# Mutating a minibinder against formimidoyltetrahydrofolate cyclodeaminase

The target is formimidoyltetrahydrofolate cyclodeaminase from Clostridia, or possibly one domain of it.

Target sequence: MRLRDQKVSEFLETVSSKSPAPGGGSVSALAGALGASLATMVGNLTIGKKRYQKLSKSYQRDIDEAFENMQVISKNIENLIDEDKEAFDNVMTAIKMPKETEEEKEKRKQELEKATYRAMEVPLQIARESLKALNGMKPFVLYGNPNAITDIGVGASMARTAIDGAIYNVRINLMDIEDESFVKETMAELTFISQESDEMLKEIKSFVENKLTN

Starting binder: SKIVVAIALEVMDLIQYHPEITGGKKNPELDKLFRKAMVLVFEAYNGDKEALKELRKVVKEIKKKIKELE

Predicted complex (target, then binder):
Amino acid sequence: MRLRDQKVSEFLETVSSKSPAPGGGSVSALAGALGASLATMVGNLTIGKKRYQKLSKSYQRDIDEAFENMQVISKNIENLIDEDKEAFDNVMTAIKMPKETEEEKEKRKQELEKATYRAMEVPLQIARESLKALNGMKPFVLYGNPNAITDIGVGASMARTAIDGAIYNVRINLMDIEDESFVKETMAELTFISQESDEMLKEIKSFVENKLTN
Amino acid sequence: SKIVVAIALEVMDLIQYHPEITGGKKNPELDKLFRKAMVLVFEAYNGDKEALKELRKVVKEIKKKIKELE
């Protein structure tokens, strides 16, 4: 059974168990999917309503596009919940491969390296998709249904949580990658993702706080 | 900086919509271009104007190679 098909209570029990997976990676993906889902909800509460109909055609298109993109992002991150566990399982499988002959040692080494790169790539995709979600929340913050302003605030926080958790998981897997230029290049991307998520979350939270105090 | 962020998000979209280029041996040349693009994003985001010019060229090359696969 896929993780994303479990009841919420069952997923939480699975995460809480002695099993090393699902863990922080799958949980980070769930946070990102929840963030994107909240933004999608705000889109559903905005599009076609009286306030939306009074917006310029340009603003309506910005909202419509953000809504369509957010649904794709939500689906992509939802898939990554299970891809993260699969990537972990593939590393464990590679570790258990035969290693008695030189041919077996070489095959095992190649499969373990491949699995390690995939185990790093999945959380990197979680971070990327979650940054896209966070950026895509801006039209909803600016022009969305004001009665759902706190839901977009929670959604932004969930997306940031996904980014932070995903970056931890990328970094831990990078420790097992020997290609120093690849590691340096990946760290540069992570730093950009972290820096931009800081700026976007600050902007969104500032807007939410202003609405709550005025 | 908004231009740099817009380019970065576009590059991330290209990666997500074209799984044949993610991580590894399926298309090593394209994978290298995506990694180069994201390094240039980081540099341009932090003020390197020459990195921004190079980033635009790299993104054009990425799009061209993706179109050749379609």
């Amino acid at each position: 059974m896929r993780l994303r098909d479990q009841k919420v209570s069952e997923f939480l029990e699975t995460v809480s168990s002695k099993s090393p997976a699902p863990g922080g990676g799958s949980v980070s993906a769930l946070a990102g999917a929840l963030g994107a889902s909240l933004a999608t909800m705000v889109g559903n509460l905005t599009i076609g309503k009286k306030r939306y109909q009074k917006l310029s055609k340009s603003y309506q298109r910005d909202i419509d596009e953000a809504f369509e993109n957010m649904q794709v992002i939500s689906k992509n991150i939802e898939n990554l919940i299970d891809e993260d566990k699969e990537a972990f399982d593939n590393v464990m499988t590679a570790i258990k491969m035969p290693k008695e002959t030189e041919e077996e040692k070489e095959k095992r080494k190649q499969e373990l390296e491949k699995a390690t790169y995939r185990a790093m790539e999945v959380p990197l995709q979680i971070a990327r998709e979650s940054l896209k979600a966070l950026n895509g929340m801006k039209p909803f913050v600016l022009y969305g249904n004001p009665n759902a302003i706190t839901d977009i605030g929670v959604g932004a926080s969930m997306a940031r949580t996904a980014i932070d958790g995903a970056i931890y998981n990328v970094r831990i897997n990078l420790m097992d990658i020997e290609d120093e230029s690849f590691v340096k290049e990946t760290m540069a991307e992570l730093t950009f993702i972290s820096q931009e998520s800081d700026e976007m979350l600050k902007e969104i939270k500032s807007f939410v706080e202003n609405k709550l105090t005025n | 900086s908004k231009i740099v962020v817009a380019i970065a998000l576009e590059v991330m979209d290209l990666i997500q919509y074209h799984p044949e280029i993610t991580g590894g041996k399926k298309n090593p040349e394209l994978d290298k271009l995506f990694r180069k693009a994201m390094v240039l994003v980081f540099e341009a985001y932090n003020g390197d104007k020459e990195a921004l010019k190079e980033l635009r060229k790299v993104v054009k090359e990425i799009k061209k190679k993706i179109k050749e696969l379609e």

All structures and binding effects here are computed, not measured, and may be mistaken.

## Helix 1 and the rim of the interface

L9V shortens the binder's Leu9, which lies in helix 1 against the target's Leu131, Lys132 and Asn135. The mutation is predicted to be very harmful, and the mutant finds no reliable placement on the target. Valine is still hydrophobic, but probably too short to reach this patch.

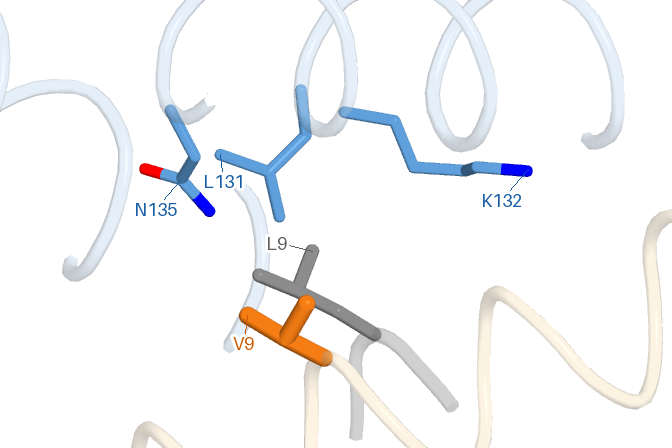
L9V beside the target's Leu131, Lys132 and Asn135, with the old side chain gray, the new one orange and target residues blue. Each close-up shows one of several predicted models, with close polar atoms joined by dashes; the text counts only contacts that most of the models share.

I15Y puts an aromatic ring in place of the binder's Ile15, which only grazes the target's Arg128. This mutant is a far poorer predicted binder, with no trustworthy docked structure. So faint a contact does not explain the loss, though tyrosine may simply be too bulky here.

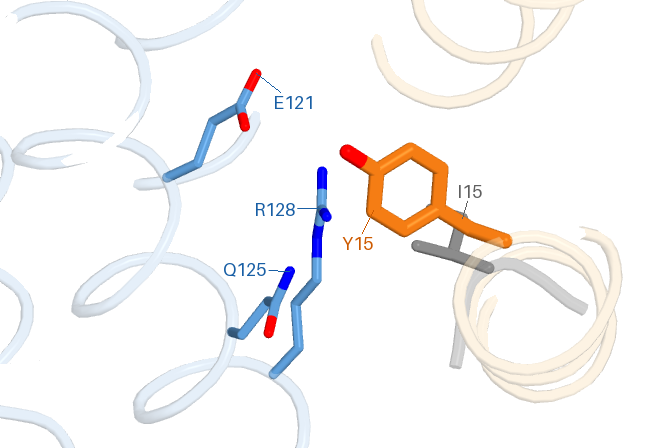
I15Y with the target's Glu121, Gln125 and Arg128.

In helix 2, N46Y enlarges the binder's Asn46, which just brushes the target's Gln195. The change is predicted to be strongly harmful, leaving the binding arrangement uncertain. A large ring might crowd an edge that accommodates a small amide.

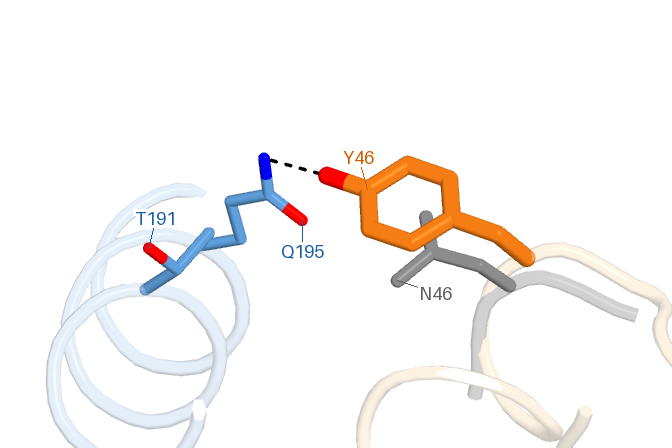
N46Y with the target's Thr191 and Gln195.

Q16I replaces the binder's Gln16, which hydrogen-bonds to the target's Asn76 and rests against Glu129. The result is a much poorer predicted binder that does not dock convincingly. Isoleucine's side chain cannot hydrogen-bond, so it likely suits these polar neighbors badly. The starting design remains the running best.

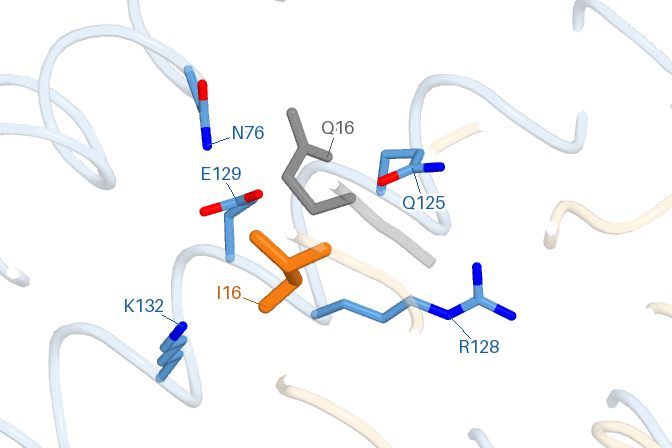
Q16I among the target's Asn76, Gln125, Arg128, Glu129 and Lys132.

## Helix 2 around the target's Phe192

M38L swaps one hydrophobic side chain for another at the binder's Met38, which touches the target's Glu189 and Phe192. It is predicted to be very harmful, and no dependable complex emerges. Methionine is slender and flexible, and may fit a space that branched leucine cannot.

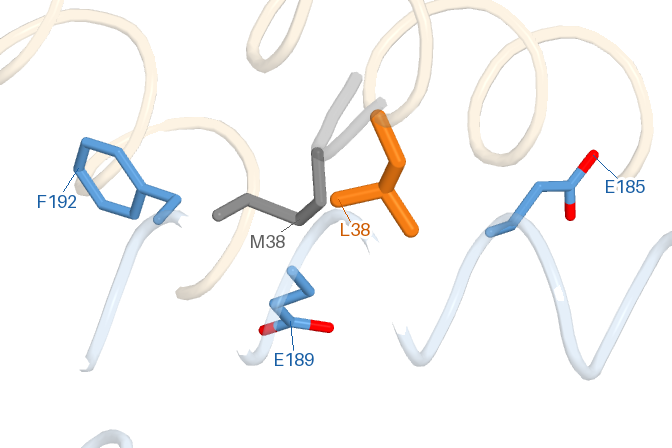
M38L with the target's Glu185, Glu189 and Phe192.

M38H instead offers the same two target residues an imidazole ring. This mutant is also a far poorer predicted binder, without a settled position. Histidine is stiffer and more polar than methionine, and the two substitutions together suggest that the site needs a pliable, unbranched chain.

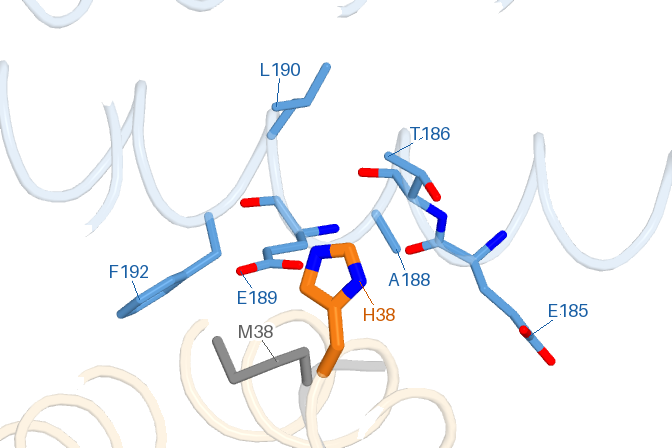
M38H laid onto the earlier design's pose, near the target's Glu185, Ala188, Glu189 and Phe192.

Y45N+N46S shrinks two adjacent binder residues. Tyr45 lies against the target's Phe192, Gln195 and Glu196 and hydrogen-bonds to Glu196, while Asn46 skims Gln195. The pair is predicted to be highly harmful, and the docking becomes unreliable. Losing tyrosine's broad ring and hydroxyl is a plausible cause, but neither mutation is tested alone.

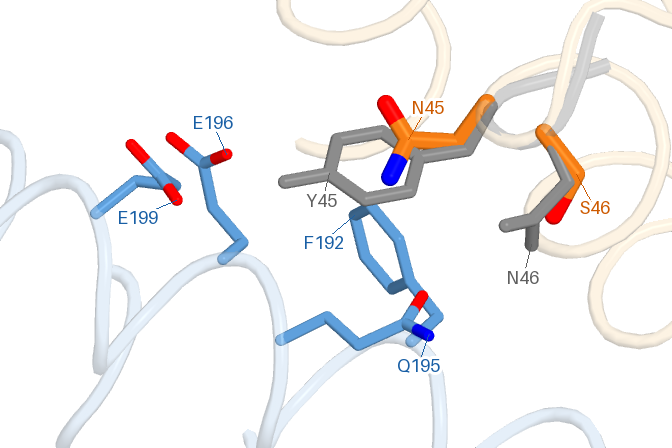
Y45N+N46S laid onto the earlier design's pose, with the target's Phe192, Gln195, Glu196 and Glu199.

## Side chains facing the target's Lys132, Glu185 and Thr191

L9D places a negative charge where the binder's Leu9 meets the target's Leu131, Lys132 and Asn135. The mutant is a much poorer predicted binder, and its position is unresolved. Although aspartate could in principle pair with the lysine, this spot seems to favor nonpolar bulk against the leucine and the lysine's hydrocarbon stem.

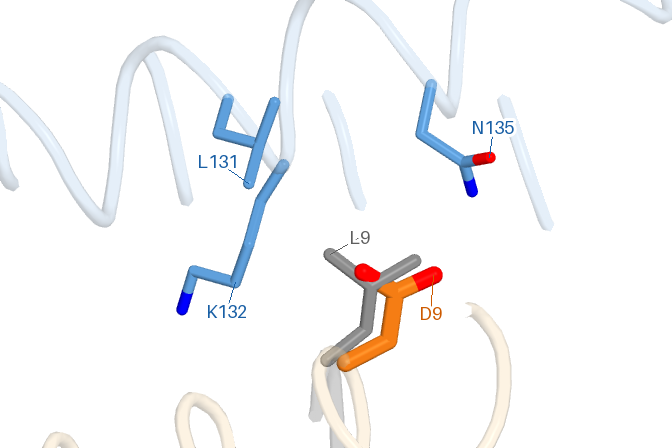
L9D laid onto the earlier design's pose, with the target's Leu131, Lys132 and Asn135.

L9A+Y17D trims that same binder leucine to a methyl group and replaces the binder's Tyr17, which touches the target's Val72, with an acid. Together they are predicted to be very harmful, giving no credible complex. Alanine's small size fits the pattern at position 9, but losing the tyrosine could matter too.

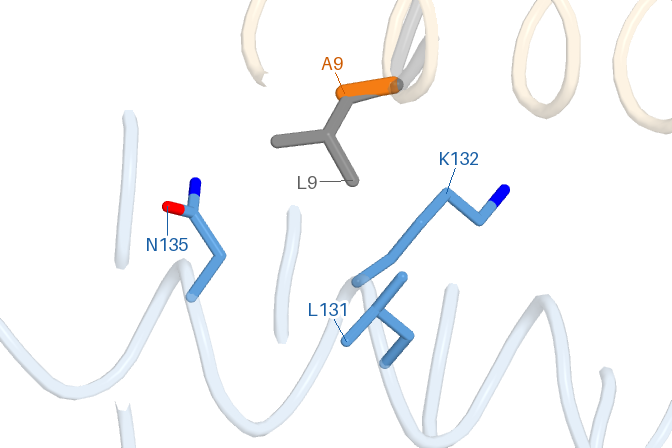
L9A from the double mutant, laid onto the earlier design's pose, with the target's Leu131, Lys132 and Asn135.

R35Q removes the charge from the binder's Arg35, a helix 2 residue that leans on the target's Phe182 and forms a salt bridge with Glu185. A far poorer predicted binder results, with no clear docking position. Glutamine is polar but shorter and neutral, so the missing salt bridge is a likely reason.

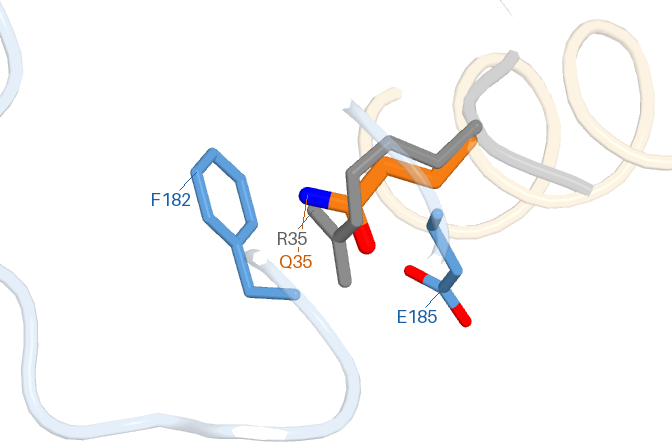
R35Q laid onto the earlier design's pose, with the target's Phe182 and Glu185.

F42N exchanges the binder's Phe42, which sits against the target's Ala188 and Thr191, for a small amide. The mutation is predicted to be helpful, and this mutant becomes the running best. Asn42 touches the same two residues, so the contacts do not explain the gain. Perhaps a smaller side chain lets helix 2 settle more comfortably against the target.

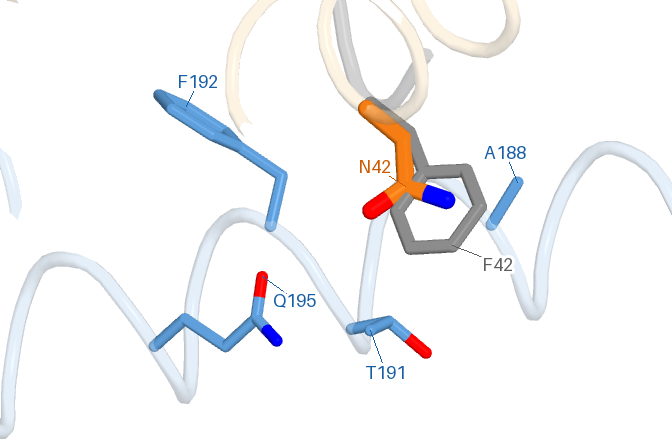
F42N with the target's Ala188, Thr191, Phe192 and Gln195.

## Positions 5 and 9 in helix 1

V5R+Y45N, made on the F42N background, alters two binder residues that meet the target's Glu196. Val5 rests against it, while Tyr45 hydrogen-bonds to it and also touches Phe192 and Gln195. The combination is predicted to be severely harmful, and the mutant cannot be placed with confidence. Arginine might have paired with the glutamate, but any such benefit appears outweighed by its bulk, the loss of tyrosine, or both.

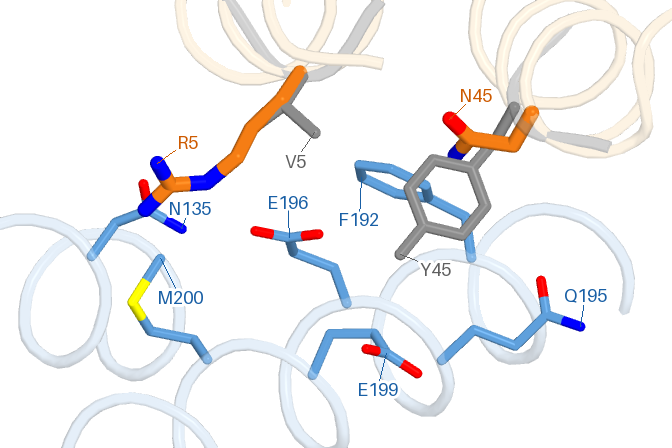
V5R+Y45N laid onto the earlier design's pose, with the target's Asn135, Phe192, Gln195 and Glu196.

V5T keeps the shape of the binder's Val5 beside the target's Glu196, but turns a methyl group into a hydroxyl. The mutant is a much poorer predicted binder and lacks a reliable binding arrangement. Since the size hardly changes, nonpolar character is probably what this position needs.

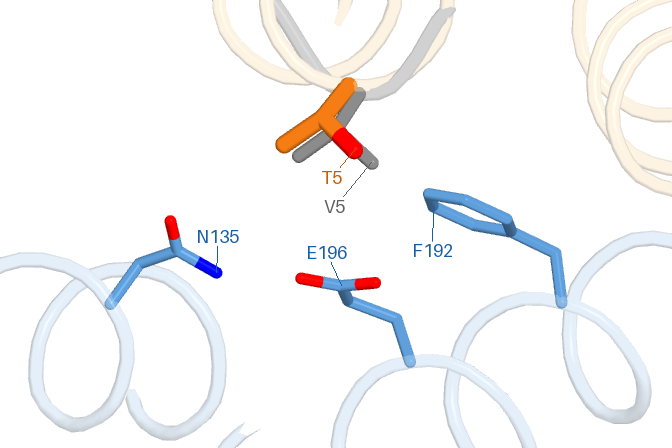
V5T laid onto the earlier design's pose, with the target's Asn135, Phe192 and Glu196.

L9F+N27D enlarges the binder's Leu9, which in the running best touches the target's Lys132 and Asn135, and puts an acid at Asn27, a binder loop residue with no steady target contact. This is a better predicted binder, and both mutations join F42N in the running best. Phe9 keeps leucine's contacts and also reaches the target's Leu131 and Met200, while the binder's Met12 loses touch with Leu131. Asp27 makes no lasting contact. Fuller coverage by the ring is the likelier explanation, consistent with the losses seen with smaller residues, though the two mutations are not separated.

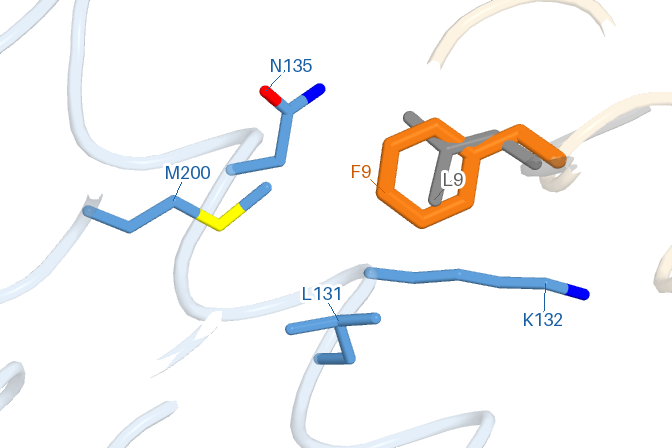
L9F with the target's Leu131, Lys132, Asn135 and Met200.

## The inner face of helix 2

R35E reverses the charge of the binder's Arg35, which touches the target's Phe182 and is salt-bridged to Glu185. The reversal is predicted to be very harmful. Glu35 hydrogen-bonds to the target's Ser181 and lies against Lys184 and Glu185, but the salt bridge is gone.

Other contacts shift as well. The binder's Ile15 moves from the target's Arg128 to Glu185, and its Met12 gains Glu189. The binder's Phe9 and Val39 lose the target's Met200 and Glu185, respectively, and its Asp31 comes near the target's like-charged Asp179. Taken with R35Q, this suggests that a positive charge here helps hold the binder in register.

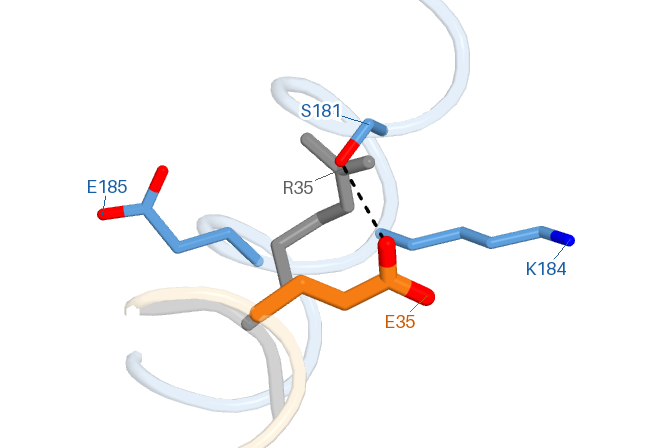
R35E with the old binder laid onto the new pose, beside the target's Ser181, Lys184 and Glu185.

V41I adds one carbon to the binder's Val41, which touches the target's Phe192. The mutant is a poorer predicted binder, and the running best keeps its valine. Ile41 still meets Phe192, so the contacts offer no clear reason, although the extra bulk may strain a snug fit.

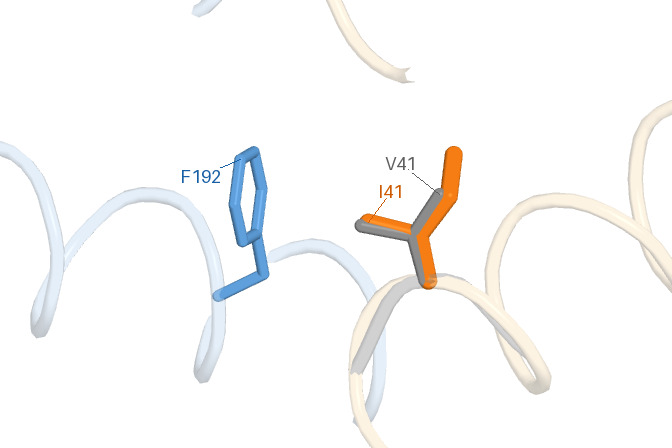
V41I with the target's Phe192.

## Position 16 and the polar patch opposite

Q16F+Y45K changes a residue on each binder helix. In the running best, Gln16 hydrogen-bonds to the target's Lys132, while Tyr45 covers Phe192, Gln195 and Glu196 and hydrogen-bonds to the last of these. The pair is predicted to be strongly harmful, with no dependable docked structure. Either could be responsible: phenylalanine, like isoleucine, removes the polar group at position 16, and lysine may be a poor stand-in for a flat ring despite the acid nearby.

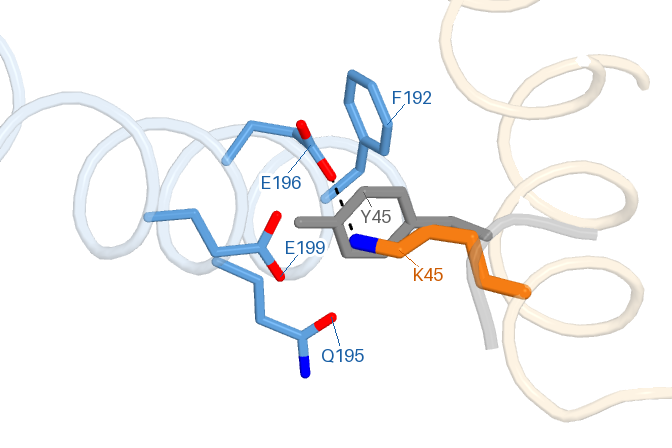
Y45K from the double mutant, with the target's Phe192, Gln195, Glu196 and Glu199.

Q16R gives the binder a longer, positively charged side chain in place of Gln16 and its hydrogen bond to the target's Lys132. It is predicted to be helpful and is carried into the running best. Arg16 lies against the target's Asn76 and hydrogen-bonds to Gln125. Elsewhere, the binder's Asn42 gains contact with the target's Phe192, and Phe9 loses Met200. Arginine probably suits the site because it adds reach while retaining the hydrogen-bonding ability that isoleucine and phenylalanine lack.

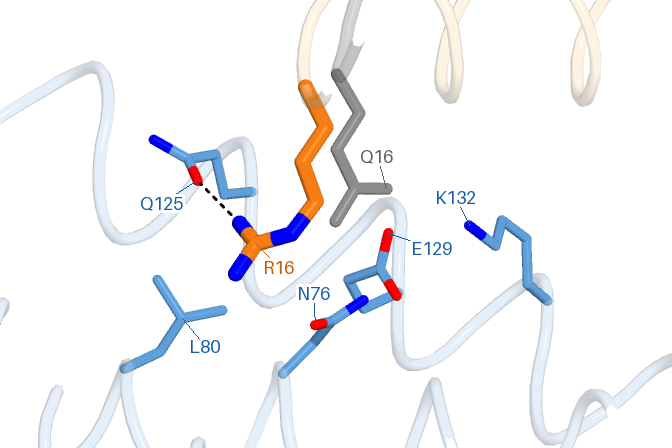
Q16R among the target's Asn76, Leu80, Gln125, Glu129 and Lys132.

## What the target wants from a binder

The best design overall carries L9F+Q16R+N27D+F42N. It is a far better predicted binder than the starting design, and its interface is modelled with confidence.

Final binder: SKIVVAIAFEVMDLIRYHPEITGGKKDPELDKLFRKAMVLVNEAYNGDKEALKELRKVVKEIKKKIKELE

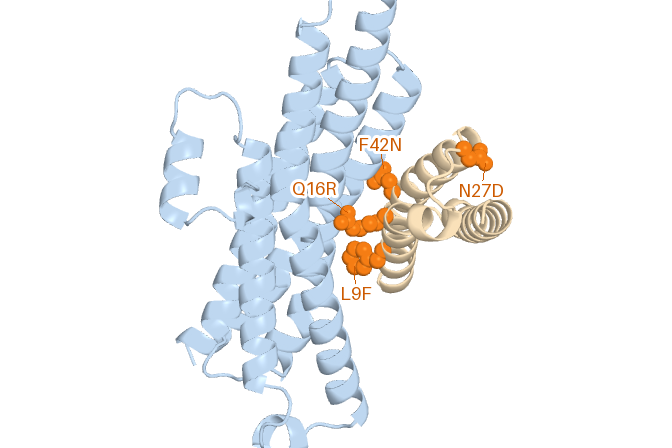
The whole final complex, with the target pale blue, the binder pale orange and the side chains that differ from the start as orange spheres.

The predictions favor a close, largely nonpolar fit around the target's Phe192, which touches the binder's Val5, Ala8, Met12, Met38, Val41, Asn42 and Tyr45. They prefer nonpolar valine at position 5, flexible methionine at 38, valine over isoleucine at 41, and asparagine over phenylalanine at 42. Tyrosine at 45, hydrogen-bonded to the target's Glu196, looks worth keeping, although it is only ever replaced alongside another mutation. Binder position 9 appears to need a large hydrophobic side chain against the target's Leu131, Lys132 and Asn135.

Around this core, the predictions favor polar partners: the binder's Arg35 for the target's Glu185, and Arg16 for Gln125 and Asn76. The final model also links the binder's Asp13, Tyr17 and Asn46 to the target's Lys132, Asn76 and Gln195, respectively, though the value of those links is not isolated.

In the binder, the predictions argue against short or acidic residues at 9, threonine at 5, leucine or histidine at 38, nonpolar residues at 16, loss of the positive charge at 35, and bulky tyrosine at the lightly touching positions 15 and 46.